Substitutions in an antibody Fv against a Hyphomicrobiales toxin

The target is a toxin from Hyphomicrobiales: MRFDGYQLTPLAEADLEEIWVYTLNEWSLEQANSYINNVIDAFEGLRDGSKRDRPTDIRSGYLKYAVGSHVIYFWEDANSLIVVRILHGRMDVGRYL

The starting Fv, with each chain numbered sequentially: VH: QVQLQESGPGLVKPSETLSLTCTVSGFISKDLDVHWVRQAPGKGLEWLGVIFYDGSKYYNTPFTSRLTISVDTSKNQFSLKLSSVTAADTAVYYCARLSPFRNSHWGQGTLVTVSS VL: EIVLTQSPDFQSVTPKEKVTITCRASQSASILLHWYQQKPDQSPKLLIKHISTLESGIPSRFSGSGSGTDFTLTINSLEAEDAATYYCQQNFELPVTFGQGTKLEIK

Every structure and binding outcome here comes from computation rather than experiment.

1. VH Phe52, in CDR-H2 of the starting design, rests against the toxin's Trp20 and Leu24. Is VH p.Phe52Leu worth pursuing for binding? No, it is predicted to bind worse, so the starting design remains the current lead. The variant cannot be placed reliably on the toxin, which leaves its contacts unknown. Leucine is still hydrophobic, but this patch may need the broad face of an aromatic ring.

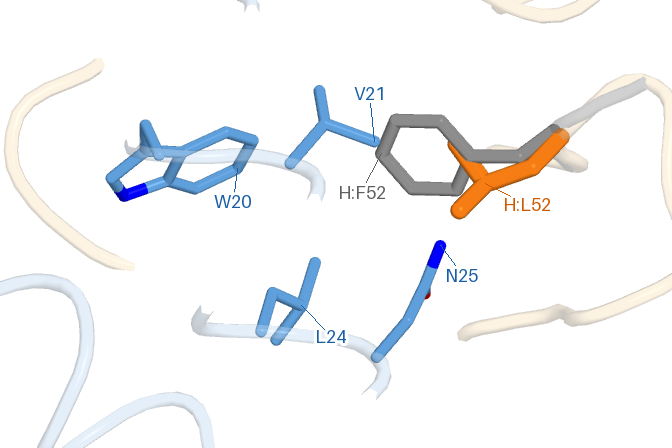
VH p.Phe52Leu is overlaid on the earlier design's pose, with the old side chain gray, the new one orange, and toxin Trp20, Val21, Leu24 and Asn25 blue. Dashes in these pictures mark polar contacts in a single prediction; the description keeps to bonds found in a majority of the models.

2. VH Arg102, in CDR-H3, lies against toxin Ala14 and Glu17. Would VH p.Arg102Ser be expected to bind less well than the current lead? Yes, weaker binding is predicted. No dependable model of the complex emerges, but serine plausibly lacks both the reach and the positive charge that suit this acidic stretch of helix.

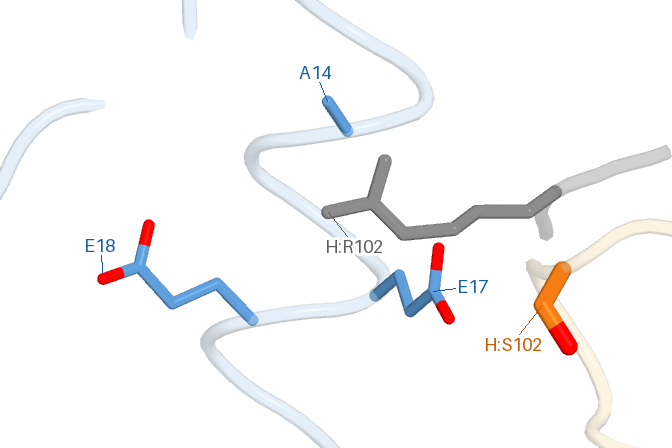
VH p.Arg102Ser is shown with toxin Ala14, Glu17 and Glu18.

3. VL Ile31, in CDR-L1, touches toxin Ile40. Does binding rise after VL p.Ile31Val? No, predicted binding falls. The variant's position on the toxin is uncertain. Valine is one carbon smaller, and that may be enough to loosen a contact between two hydrophobic side chains.

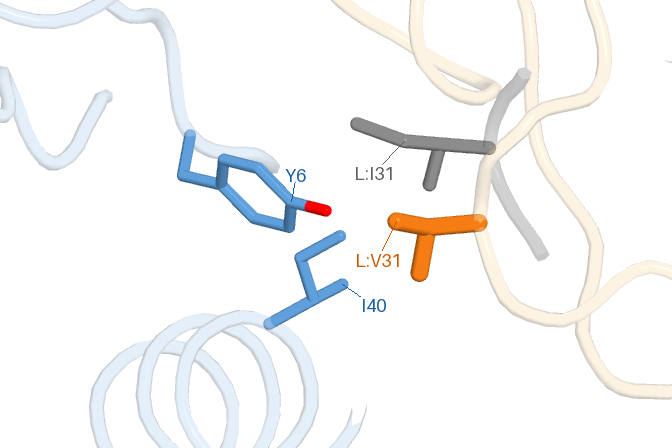
VL p.Ile31Val is shown with toxin Tyr6 and Ile40.

4. VL Lys49, a framework residue, forms a salt bridge with toxin Glu13. Is VL p.Lys49Arg worth pursuing? No, it is computed to bind worse. Without a trustworthy structure we cannot tell whether the bridge survives. Arginine keeps the charge, so the difficulty may lie in fitting its longer side chain and wider tip.

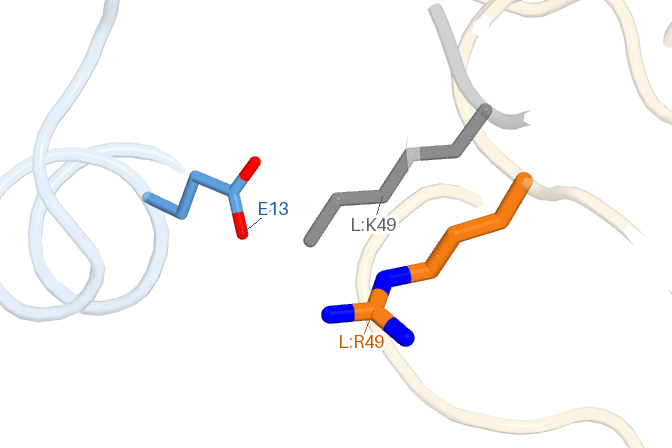
VL p.Lys49Arg is shown with toxin Glu13.

5. VL Phe92, in CDR-L3, sits against toxin Asn33 and Asn37 and makes a backbone hydrogen bond to Asn33. Is VL p.Phe92Thr predicted to bind less well than the current lead? Yes, weaker binding is expected. The modelling settles on no clear arrangement, though a small, branched threonine presumably cannot cover the surface that the ring does.

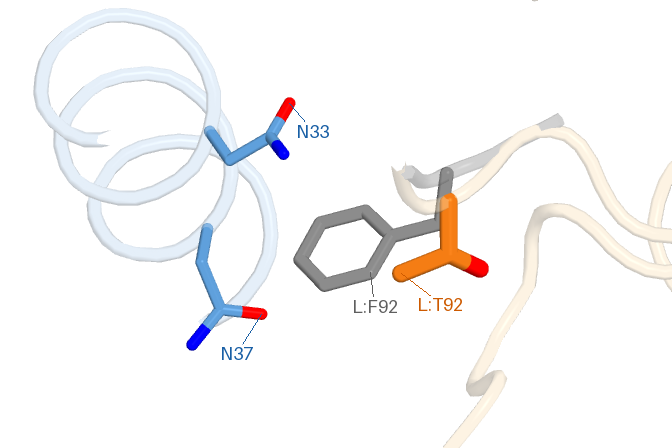
VL p.Phe92Thr is overlaid on the earlier design's pose beside toxin Asn33 and Asn37.

6. VH Ser99, in CDR-H3, touches toxin Glu17 and donates a hydrogen bond to it. Does binding rise after VH p.Ser99His? No, it is predicted to fall. There are no reliable new contacts to inspect. Histidine can also form hydrogen bonds, so its bulk is the likelier problem.

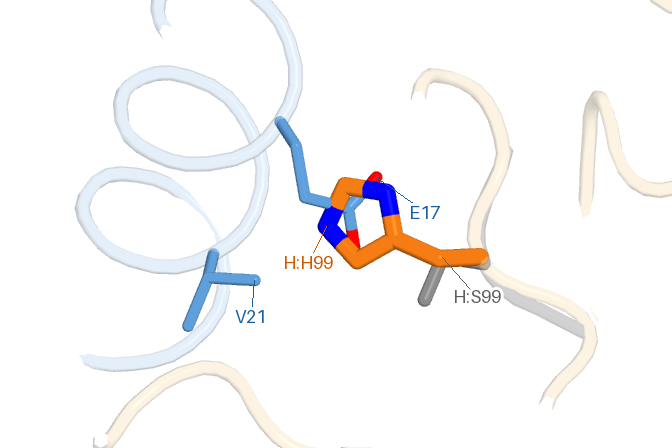
VH p.Ser99His is overlaid on the earlier design's pose beside toxin Glu17 and Val21.

7. Return to VL Phe92, lying across toxin Asn33 and Asn37. Is VL p.Phe92Asn worth pursuing for binding? No, it is modelled as a weaker binder. An amide could in principle pair with those asparagines, but no convincing complex appears. Taken with threonine, this suggests that a large ring serves better here than a small polar group.

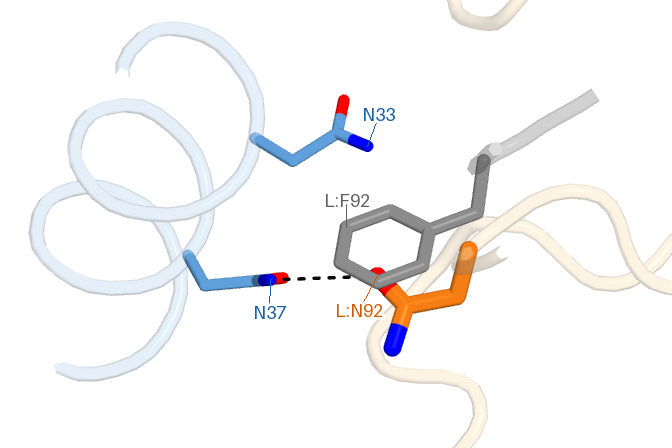
VL p.Phe92Asn is shown with toxin Asn33 and Asn37.

8. VL Lys49 pairs its positive charge with toxin Glu13. Would VL p.Lys49Thr be expected to bind less well than the current lead? Yes, weaker binding is predicted. The bound geometry is unresolved, but a short, neutral threonine cannot make a salt bridge. Since arginine also loses ground, lysine's shape probably matters along with its charge.

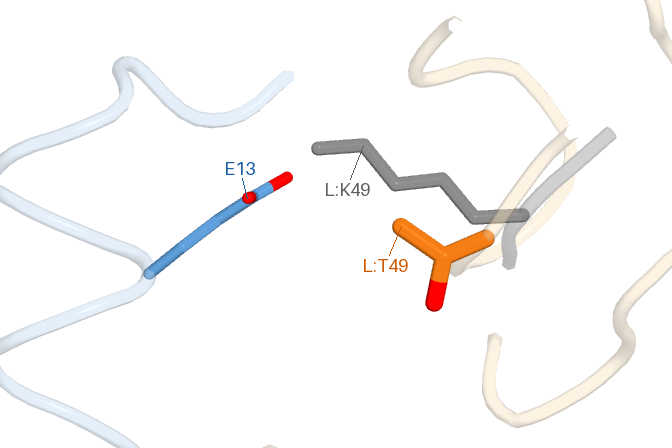
VL p.Lys49Thr is shown with toxin Glu13.

9. VH Tyr58, in CDR-H2, leans on toxin Leu24. Does binding rise after VH p.Tyr58Asn? No, computed binding falls, and the starting design is still the current lead. How the variant would sit is unclear. A short amide is likely a poor partner for a leucine that previously had a ring to cover it.

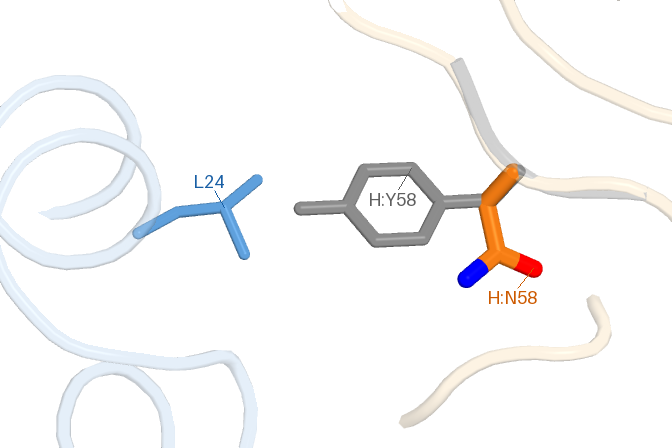
VH p.Tyr58Asn is overlaid on the earlier design's pose beside toxin Leu24.

10. VH Asp54, in CDR-H2, forms a hydrogen bond with toxin Asn25. Is VH p.Asp54Ser worth pursuing? Yes, it is predicted to bind far better, and it becomes the current lead. The serine only grazes Asn25, while nearby VH Phe52 gains contact with toxin Val21. Removing a negative charge opposite an acidic helix may help, and the smaller side chain may let the loop settle more closely.

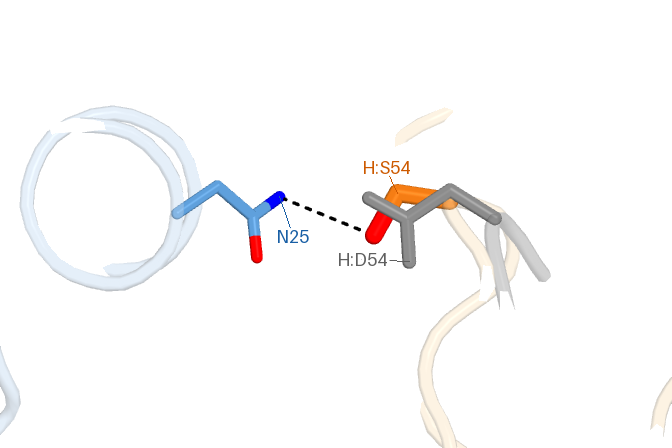
VH p.Asp54Ser is shown with toxin Asn25.

11. In the current lead, VH Ser56 of CDR-H2 makes a hydrogen bond to toxin Asn25. Is VH p.Ser56Ile predicted to bind less well? No, better binding is expected, and this substitution joins VH p.Asp54Ser in the current lead. Isoleucine nestles against toxin Leu24 and Asn25. Burying more of the leucine probably repays the lost hydrogen bond, whose partners could also bond to water.

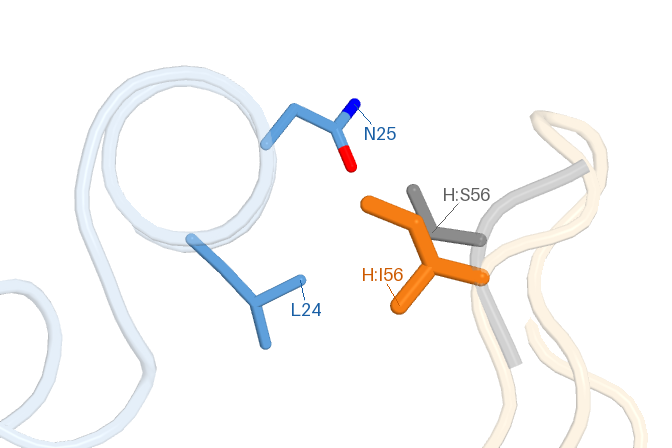
VH p.Ser56Ile is shown with toxin Leu24 and Asn25.

12. VH Asp31, in CDR-H1, touches toxin Glu17 and Val21, with its negative charge close to those of Glu17 and Glu18. Does binding rise after VH p.Asp31Asn? No, it falls in the prediction. Asparagine keeps the packing without the repulsion, and VH Lys30 and VH Arg97 gain salt bridges to toxin Glu18 and Glu17, respectively. However, VH Pro100 loses touch with Glu17, and VH Phe101, while gaining toxin Trp20, gives up Glu13 and its backbone hydrogen bond to Glu17. Those CDR-H3 losses may outweigh the gains, though the contacts do not settle the matter.

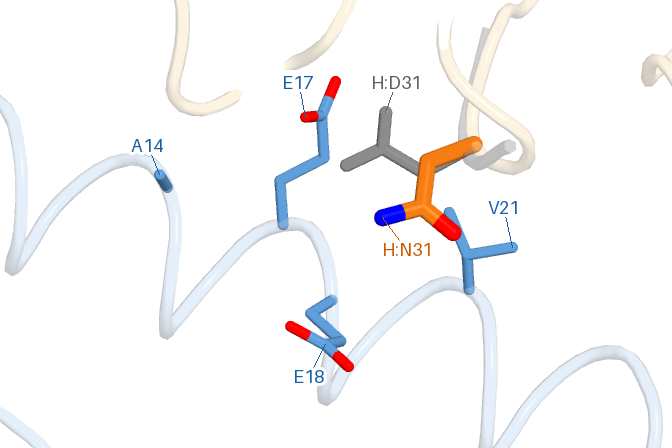
VH p.Asp31Asn is shown with toxin Ala14, Glu17, Glu18 and Val21.

13. VL Ser30, in CDR-L1, forms a hydrogen bond with toxin Asn37. Is VL p.Ser30Trp worth pursuing for binding? No, it is predicted to bind worse. Tryptophan reaches toxin Ile40, but VL Ile31 loses its own contact there, and VL Phe92 loses both its packing and its backbone hydrogen bond with toxin Asn33. The large ring seems to win its place by displacing its neighbours.

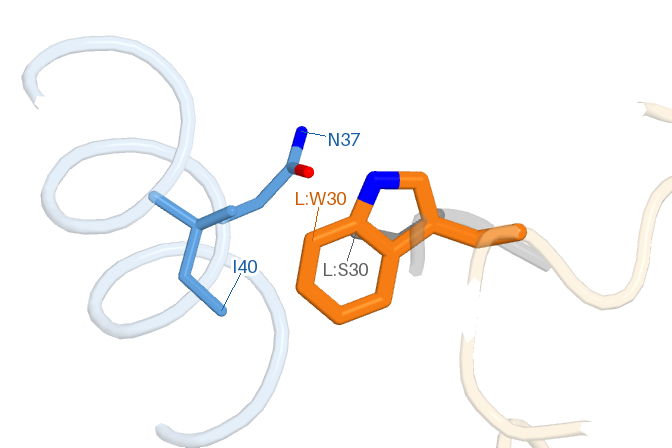
VL p.Ser30Trp is shown with toxin Asn37 and Ile40.

14. VH Ser99 still has its hydrogen bond to toxin Glu17. Would VH p.Ser99Glu be expected to bind less well than the current lead? Yes, far weaker binding is predicted. The new glutamate presses against Glu17, bringing like charges together. VH Phe101 and VH Arg102 pick up toxin Trp20 and Glu13, respectively, but VH Asp31 parts from Glu17 and VH Phe52 from Val21. Added bulk and repulsion probably unseat the binder together.

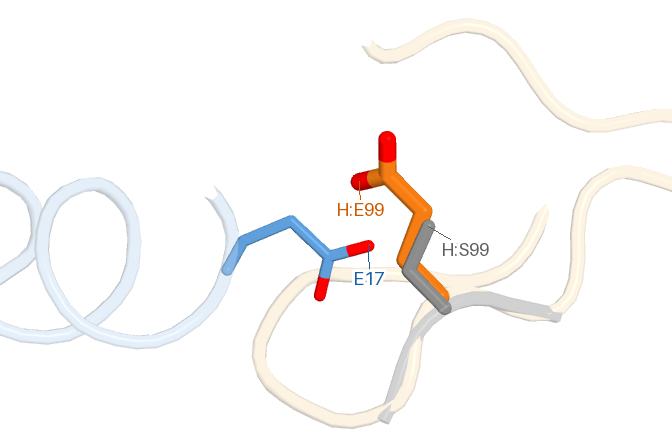
VH p.Ser99Glu is shown with toxin Glu17.

15. VH Pro100, in CDR-H3, rests on toxin Glu17 and Trp20. Does binding rise after VH p.Pro100Asn? Yes, predicted binding rises, and the substitution is carried into the current lead. Asparagine keeps the Trp20 contact and makes a backbone hydrogen bond to Glu17, plausibly through the amide hydrogen that proline lacks. The charge of VH Asp31 also no longer lies close to Glu17. These changes appear to outweigh the hydrogen bonds lost from VH Ser99 to toxin Glu17 and from VL Ser30 to toxin Asn37.

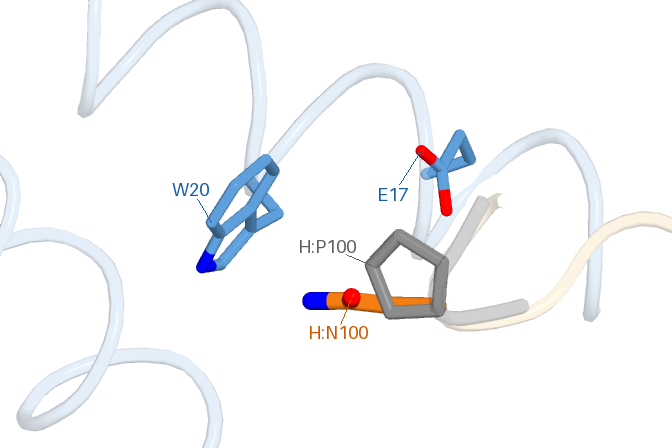
VH p.Pro100Asn is shown with toxin Glu17 and Trp20.

16. VH Asp33, in CDR-H1, holds a negative charge near toxin Glu17. Is VH p.Asp33Phe worth pursuing? No, it is computed to bind worse. The ring meets toxin Glu17, Trp20 and Val21, VH Arg97 and VH Arg102 gain salt bridges to Glu17, and VH Ser99 trades its packing there for a hydrogen bond. These contacts look favourable and do not explain the result.

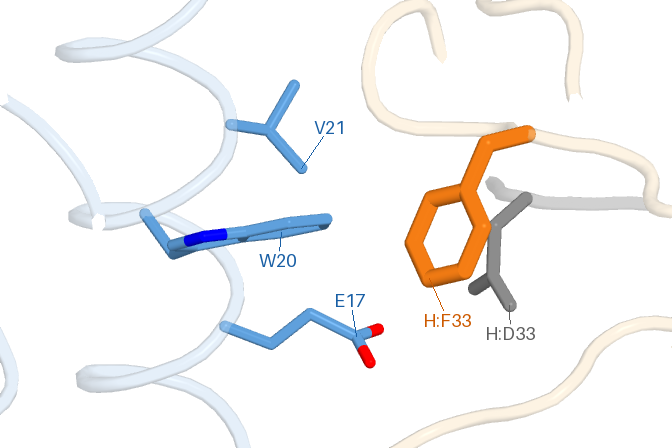
VH p.Asp33Phe is shown with toxin Glu17, Trp20 and Val21.

17. VH Ser99 now touches toxin Glu17 without a hydrogen bond. In this setting, is VH p.Ser99His predicted to bind less well than the current lead? Yes, much weaker binding is expected. Histidine both touches Glu17 and forms a hydrogen bond with it, yet VH Ile56 loses contact with toxin Leu24. Both histidine trials and the glutamate trial fit the inference that this position has room only for a small residue.

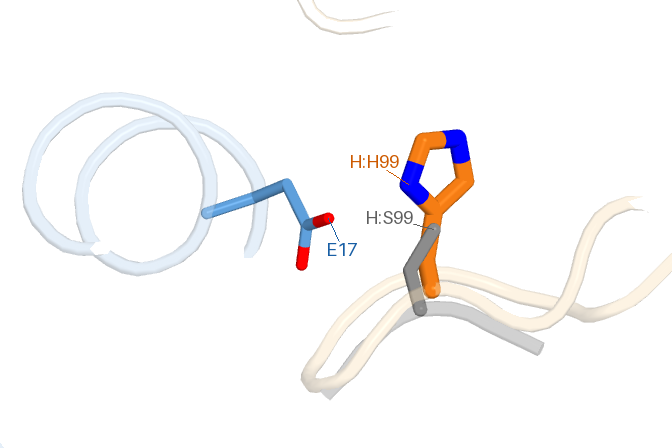
VH p.Ser99His is shown with toxin Glu17.

18. VH Tyr58 lies against toxin Leu24 and Leu29 in the current lead. Does binding rise after VH p.Tyr58Lys? No, modelled binding falls. Lysine makes no lasting contact with the toxin. As with asparagine at this position, the likely cost is losing an aromatic cover for a hydrophobic surface.

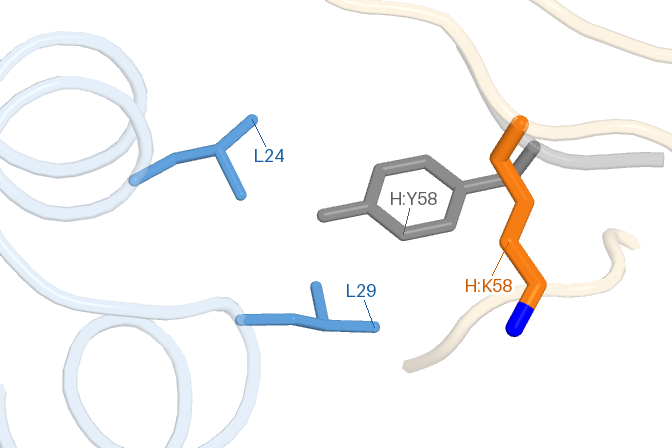
VH p.Tyr58Lys is shown with toxin Leu24 and Leu29.

The best design overall carries VH p.Asp54Ser + p.Ser56Ile + p.Pro100Asn, with VL unchanged. It is predicted to bind far better than the starting design, and its interface is modelled with confidence.

Its sequence: VH: QVQLQESGPGLVKPSETLSLTCTVSGFISKDLDVHWVRQAPGKGLEWLGVIFYSGIKYYNTPFTSRLTISVDTSKNQFSLKLSSVTAADTAVYYCARLSNFRNSHWGQGTLVTVSS VL: EIVLTQSPDFQSVTPKEKVTITCRASQSASILLHWYQQKPDQSPKLLIKHISTLESGIPSRFSGSGSGTDFTLTINSLEAEDAATYYCQQNFELPVTFGQGTKLEIK

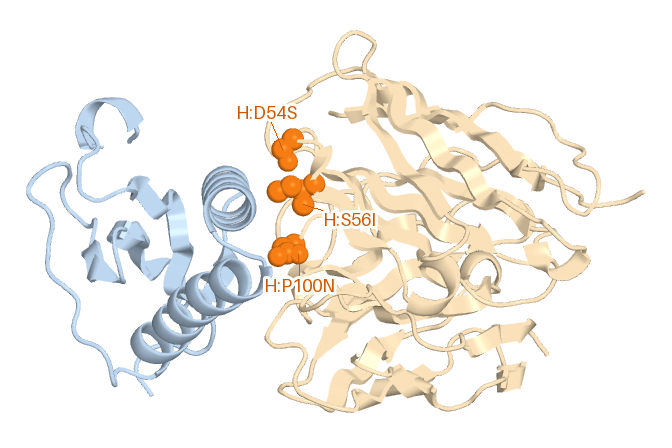
The whole final complex is shown with the toxin pale blue, the binder pale orange, and the side chains from VH p.Asp54Ser + p.Ser56Ile + p.Pro100Asn as orange spheres.

What, then, does this toxin want from a binder? Over its Trp20, Val21, Leu24 and Leu29, the predictions favour hydrophobic cover: aromatic rings at VH 52 and VH 58, and isoleucine at VH 56. Beside that patch they strongly prefer serine to aspartate at VH 54, where the final model has a hydrogen bond to toxin Asn25.

Along the toxin's acidic Glu13, Glu17 and Glu18, they favour lysine at VL 49 and arginine at VH 102, which in the final model form salt bridges to Glu13 and Glu18, respectively. Toxin Glu17 is best met by a small serine at VH 99 and by backbone hydrogen bonds from VH Asn100 and VH Phe101. That phenylalanine also reaches toxin Glu13, Leu16, Ile36 and Ile40, although no trial tests it. On the neighbouring helix, the predictions favour keeping VL Ile31 against toxin Ile40 and VL Phe92 against toxin Asn37.

They argue against enlarging VH Ser99, placing tryptophan at VL 30, or exchanging the tested aromatic residues for aliphatic or polar ones. They also caution against assuming that every like-charge pair needs removing: VH Asp31 and VH Asp33 both sit near toxin glutamates, yet the neutral replacement tried at each is predicted to bind worse.